Nanobody variants against an IDEAL domain-containing protein

The target was an IDEAL domain-containing protein from Bacillales, possibly a single domain of it: MKAKIQLTNNVQNQEIARKIKQSNQGKNNLLDISFEKDLSKIFFEGEYIWIPDKSWFSNDMLIEGYAKEDDDGYEIRPKDKGKTINLHLDAELVAELNEIRNHVMSKTQHDIILDLFKKGLDQYNKENR

The starting nanobody, numbered sequentially along its chain like the target, was: QVQLQESGGGLVQSGGSLRLSCAASRNISSNFQVGWYRQAPGNQRELVASIYDEDLISYVDSVKGRFTISRDIAENTVYLQMNSLNPEDTAVYYCKGVELGYDPNTSYWGKGTQVTVSS

None of these binders was made or tested, so every structure and every effect on binding is a prediction.

The first variant, V98T, was predicted to be strongly unfavorable for binding. The binder's Val98, in CDR3, had rested against Leu39 in a target loop, and with threonine the complex could no longer be modelled reliably. The two side chains have nearly the same shape, so the likely cost was placing a hydroxyl in a hydrophobic contact.

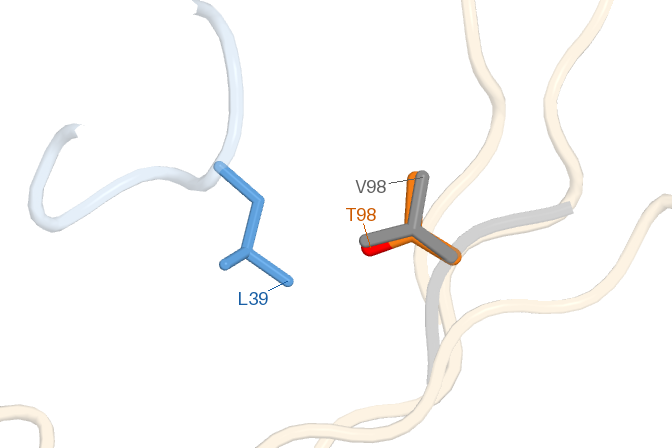
V98T beside target Leu39, with the old side chain in gray, the new one in orange and target residues in blue. Throughout, dashed lines are the polar contacts of just the one model drawn; the text follows the consensus of the predictions, so the two can differ.

With G35W, the nanobody's modelled hold on the target loosened sharply. Its Gly35, in CDR1, had only grazed the target's Leu39. The variant had no dependable bound position, probably because there was no room for an indole ring.

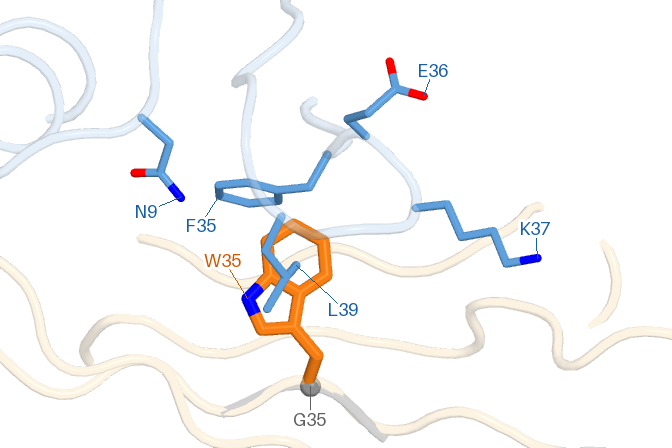
G35W laid onto the earlier design's pose, near target Phe35, Lys37 and Leu39.

No real effect on affinity was expected from S58Y. Ser58, in the binder's CDR2, lay against Phe35 on a target strand, and tyrosine kept that contact while also reaching the target's Ser34. The ring fitted without apparent benefit, so the starting design remained the current lead.

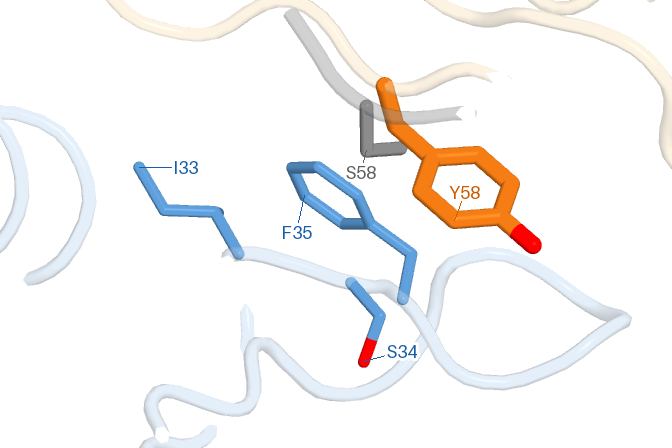
S58Y beside target Ile33, Ser34 and Phe35.

G35K was computed to be very unfavorable against this target, and left no convincing complex. Lysine is more flexible than tryptophan, but it still put a long side chain, now charged, where the binder's glycine had skimmed the target's Leu39. That again suggested a lack of space.

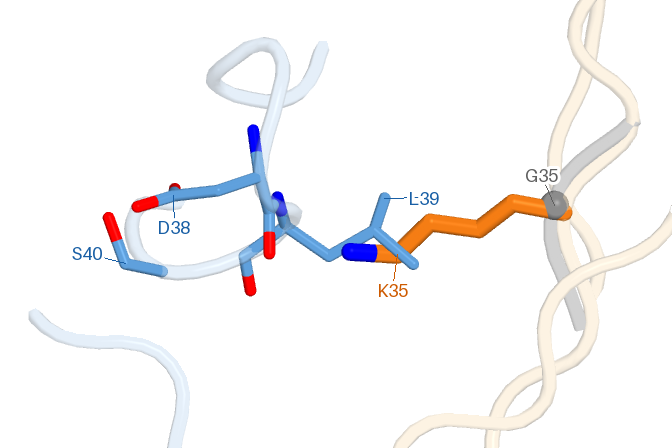
G35K laid onto the earlier design's pose, near target Asp38, Leu39 and Ser40.

Following N31D/S58G, the nanobody was predicted to bind far more weakly. Its Asn31, in CDR1, had leaned on the target's Val11, and its Ser58 on the target's Phe35. One swap brought a charge to a hydrophobic neighbor and the other removed a side chain. Either could explain why the binding mode became uncertain.

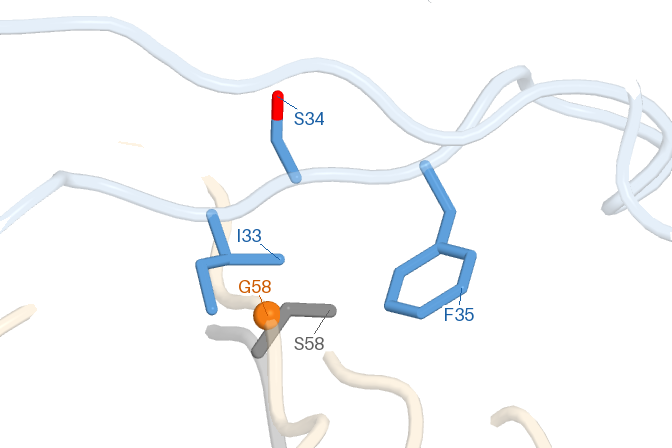
The S58G swap beside target Ile33, Ser34 and Phe35.

Incorporating D55H/I57V into CDR2 was expected to reduce affinity greatly. The binder's Asp55 had lain against Arg18 on a target helix, hydrogen bonding to that helix's Gln22 and, through its own backbone, to Lys21. The binder's Ile57 had only brushed the target's Ile33. The variant could not be placed reliably. Losing an acid beside basic residues was a plausible cause, though the swaps were not separated.

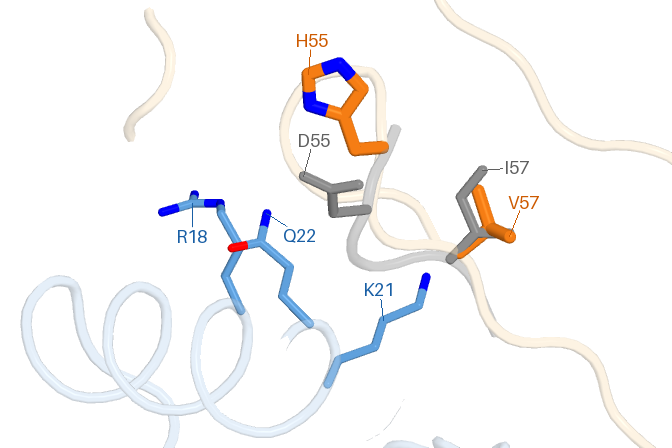
D55H/I57V laid onto the earlier design's pose, near target Arg18, Lys21 and Gln22.

L56K was highly unfavorable for predicted binding. Leu56, in the binder's CDR2, had nestled against Gln14, Ala17 and Arg18 of the same target helix, and no credible arrangement survived the swap. Lysine probably covered that surface poorly while bringing a positive charge close to the arginine.

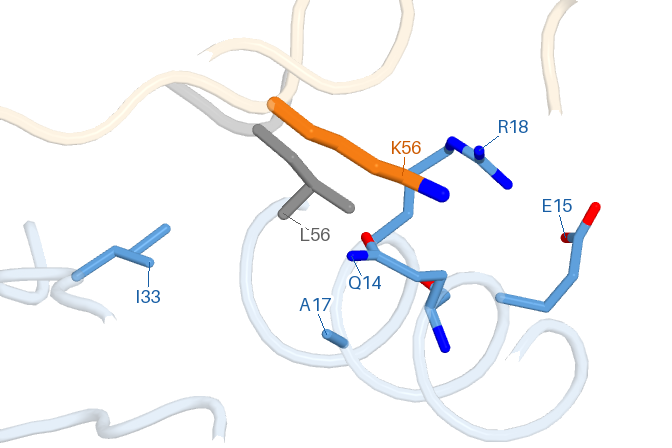
L56K laid onto the earlier design's pose, near target Gln14, Ala17 and Arg18.

With S58N, the computed grip on the target loosened, plainly though less drastically. The binder's serine had touched the target's Phe35, whereas asparagine left the docking in doubt. Size could hardly be the reason, since tyrosine had fitted, and the contacts offered no clear explanation.

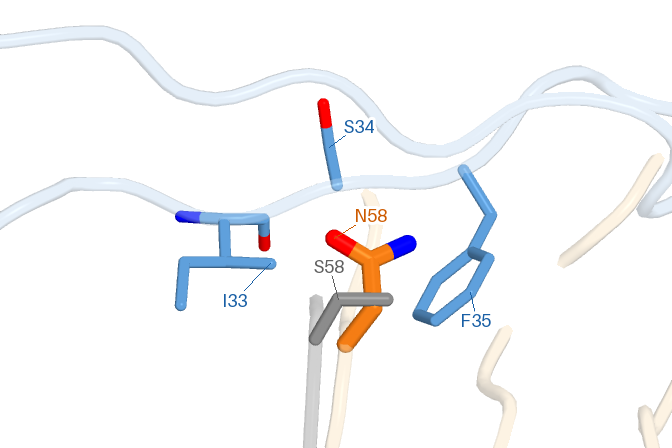
S58N beside target Ile33, Ser34 and Phe35.

The expected effect of S58T/N105Q on affinity was negligible. The binder's Thr58 kept the target's Phe35 and added Ile33, while Gln105 in CDR3 gave up the asparagine's faint contact with target Asn9. Elsewhere, the binder's Leu100 gained target Asn10, but its Asp55 lost the bond to Gln22 and its Leu56 slipped off Ala17 and Arg18. Gains and losses apparently balanced, and the current lead stood.

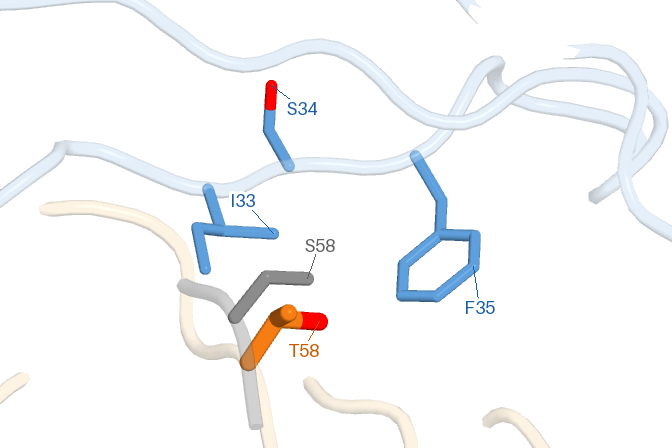
The S58T swap beside target Ile33, Ser34 and Phe35.

Against this target, D55Q was predicted to be strongly unfavorable. The binder's aspartate had sat among the target's Arg18, Lys21 and Gln22, and glutamine produced no well-defined complex. An amide can still form hydrogen bonds, so this single swap pointed toward the negative charge as what mattered.

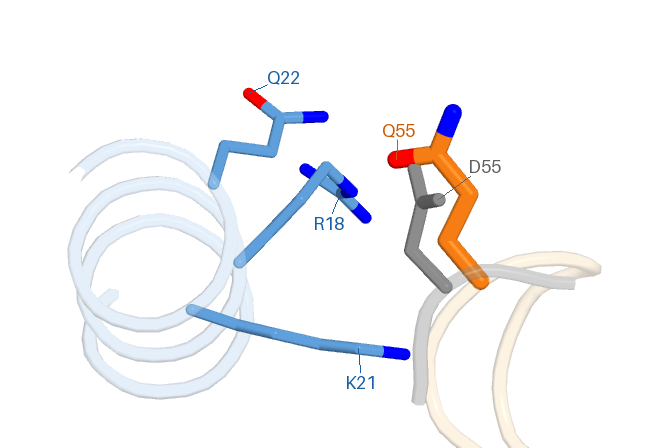
D55Q laid onto the earlier design's pose, near target Arg18, Lys21 and Gln22.

After S58R, modelled binding was much weaker, with no trustworthy placement of the nanobody. A long cation may have suited the target's Phe35 and neighboring Ile33 less well than the binder's serine had. Charge could not be the whole story at this position, however, because neutral asparagine had also hurt.

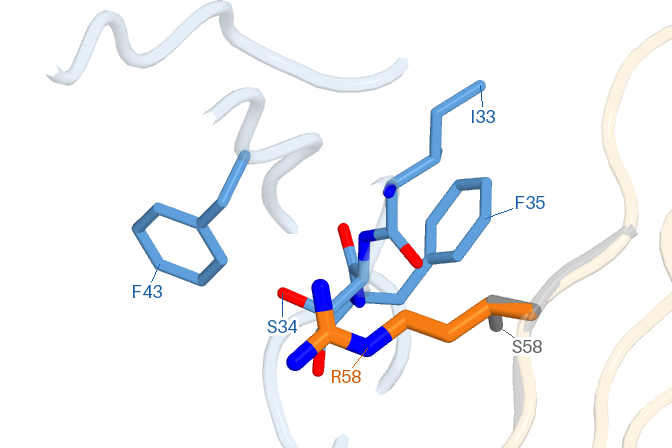
S58R laid onto the earlier design's pose, near target Ile33, Phe35 and Phe43.

Introducing P104D was predicted to boost affinity. Neither proline nor aspartate at this CDR3 position made lasting contact with the target. Nearby, however, the binder's Gly101 gained a backbone-to-backbone hydrogen bond with the target's Val11, and its Tyr102 settled against the same valine. Removing the rigid proline may have let the loop adjust. This variant became the current lead.

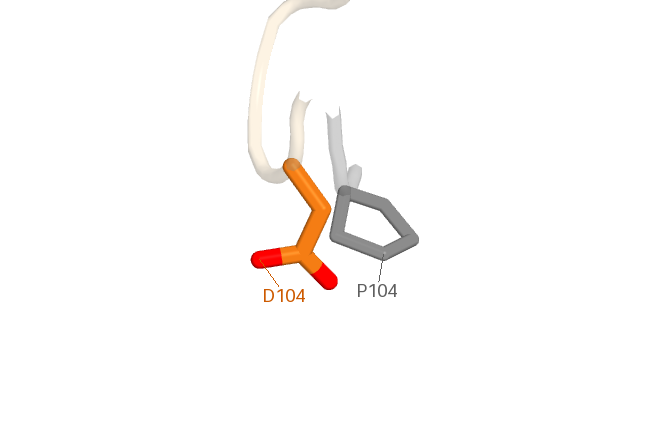
P104D, with no target residue close enough to be drawn.

Y102E, made on that lead, was essentially neutral for predicted binding. The binder's Tyr102 had lain on the target's Val11, whereas glutamate only grazed Asn10. In the framework, the binder's Leu47 took over from Tyr37 in packing against the target's Lys37. The ring at 102 seemed dispensable, but the swap brought no gain and was not kept.

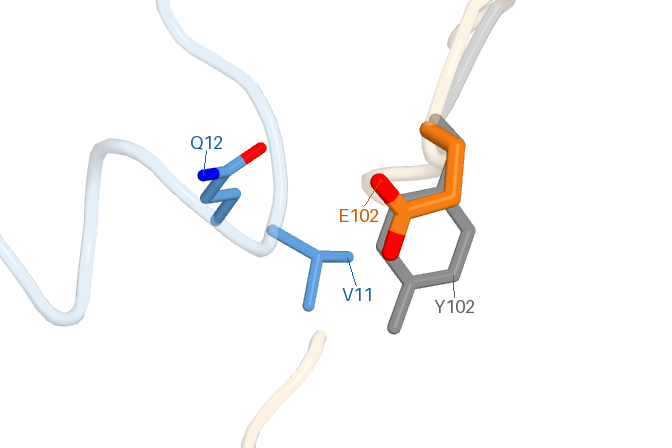
Y102E beside target Val11 and Gln12.

With D55E/S58R, the predicted hold became far looser. The binder's Asp55 had engaged the target's Arg18, Lys21 and Gln22, and its Ser58 the target's Phe35, but the variant found no reliable way to sit. S58R had been very damaging alone, so this result said little about the glutamate.

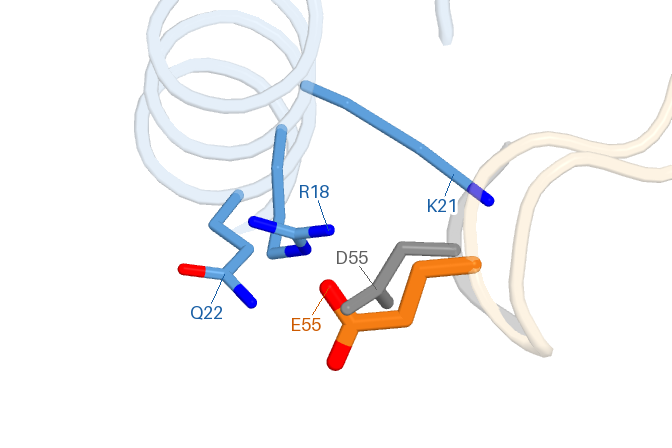
The D55E swap laid onto the earlier design's pose, near target Arg18, Lys21 and Gln22.

The computed effect of G35E on affinity was severely detrimental. The binder's glycine had made glancing contact with the target's Leu39, and glutamate left the complex unresolved. Aromatic, basic and acidic replacements had now fared alike, which argued for crowding more than for any particular charge.

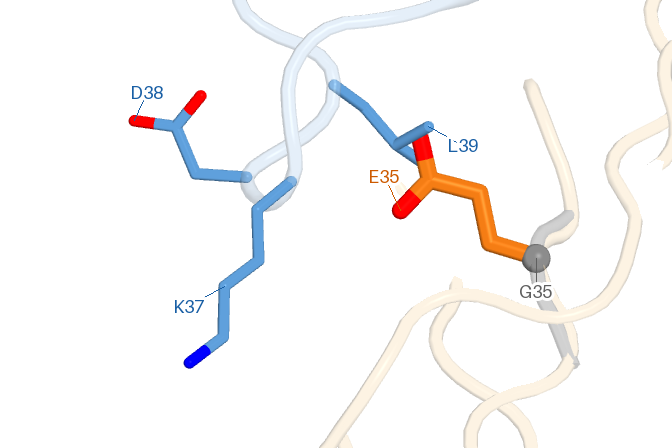
G35E laid onto the earlier design's pose, near target Lys37, Asp38 and Leu39.

L56Q was modelled as very unfavorable for engaging the target. In the current lead, the binder's Leu56 covered the target's Gln14 and Ala17, and glutamine gave no secure binding mode. Since a neutral polar residue did as badly as lysine, the site probably needed leucine's hydrophobic, branched side chain.

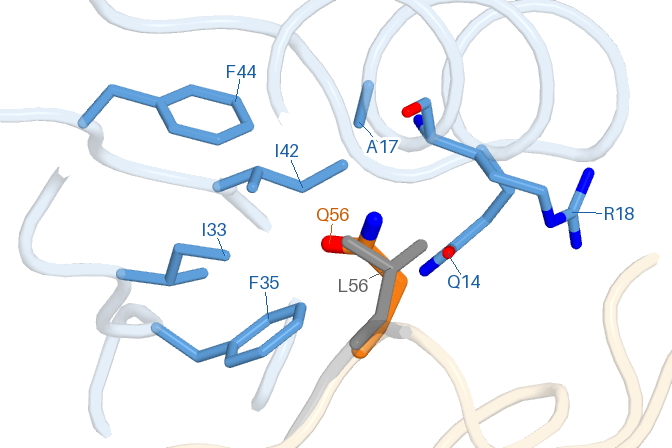
L56Q laid onto the earlier design's pose, near target Gln14, Ala17, Arg18 and Phe35.

Following D55E/L100I, the nanobody was expected to bind more strongly. Its Glu55 kept the contact with target Arg18 and the backbone hydrogen bond to Lys21, and traded the bond to Gln22 for a salt bridge with Lys21, presumably through its longer reach. In CDR3, Leu100 had touched the target's Asn9 and Gln14, while Ile100 lay along Asn9, Asn10 and Val11. Neither swap could be credited alone, and both passed into the new current lead.

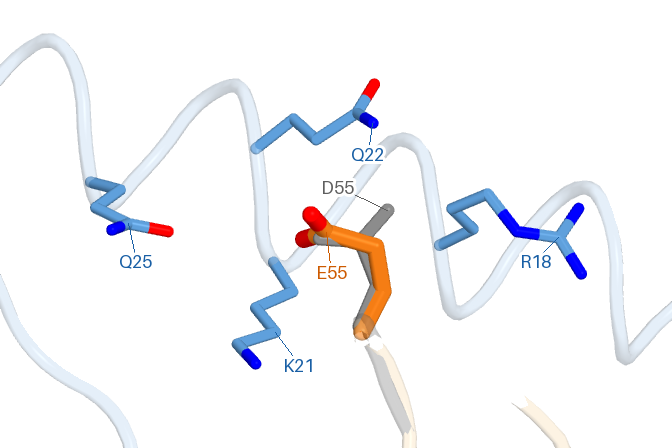
The D55E swap beside target Arg18, Lys21, Gln22 and Gln25.

Incorporating Y52A was predicted to raise affinity substantially. Tyr52, in the binder's CDR2, had pressed against the target's Gln14, which alanine scarcely reached. Yet the binder's Leu56 regained target Arg18, and its Ile100 picked up Gln14. The bulky ring may have been keeping its neighbors from seating against the helix. This swap was kept.

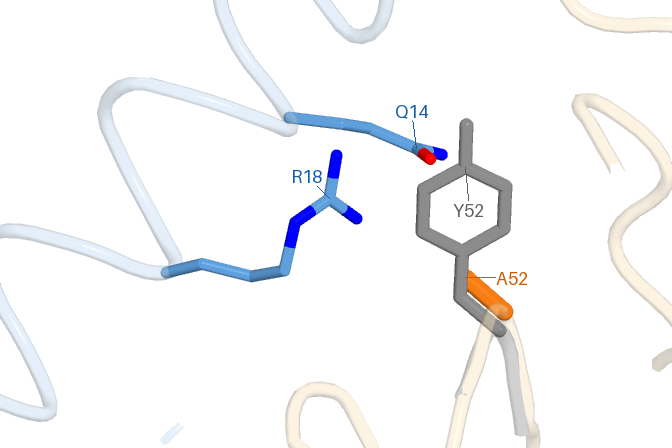
Y52A beside target Gln14 and Arg18.

The best design overall carried Y52A/D55E/L100I/P104D and was predicted to bind far better than the start, with a confidently modelled interface: QVQLQESGGGLVQSGGSLRLSCAASRNISSNFQVGWYRQAPGNQRELVASIADEELISYVDSVKGRFTISRDIAENTVYLQMNSLNPEDTAVYYCKGVEIGYDDNTSYWGKGTQVTVSS

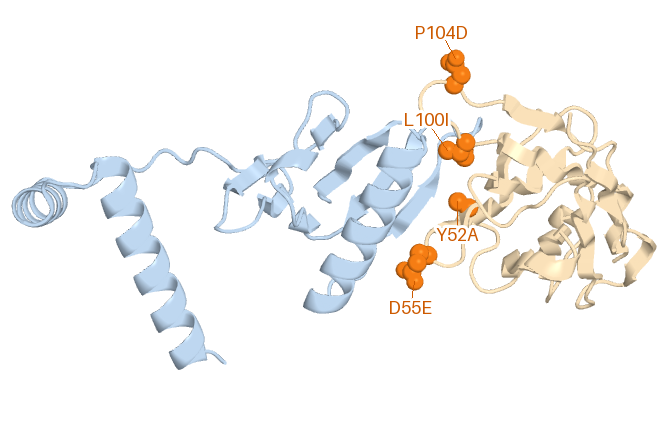
The final complex, with the target in pale blue, the binder in pale orange and the side chains that differ from the start as orange spheres.

Along the target's helix, the predictions favored acidic side chains in CDR2, with Asp53 paired to target Arg18 and Glu55 to target Lys21. They also favored hydrophobic Leu56 over the target's Gln14, Ala17 and Arg18, and small alanine in place of tyrosine at binder position 52. In CDR3, they favored an aliphatic residue at 100 and aspartate over proline at 104, with the Gly101 backbone bonded to the target's Val11.

Around the target's Phe35 and Leu39, the preferred arrangement kept the binder's Val98 nonpolar, Gly35 bare and position 58 as serine, with tyrosine or threonine tolerated. Several contacts were retained but never varied. The binder's Gln33 bonded to target Asn9 and Gln14, its Tyr37, Arg45 and Leu47 met target Lys37, and its Lys96 bonded to the backbone of target Asp38. On the binder, the predictions argued against large side chains at 35, polar ones at 56 or 98, asparagine or arginine at 58, and loss of the negative charge at 55.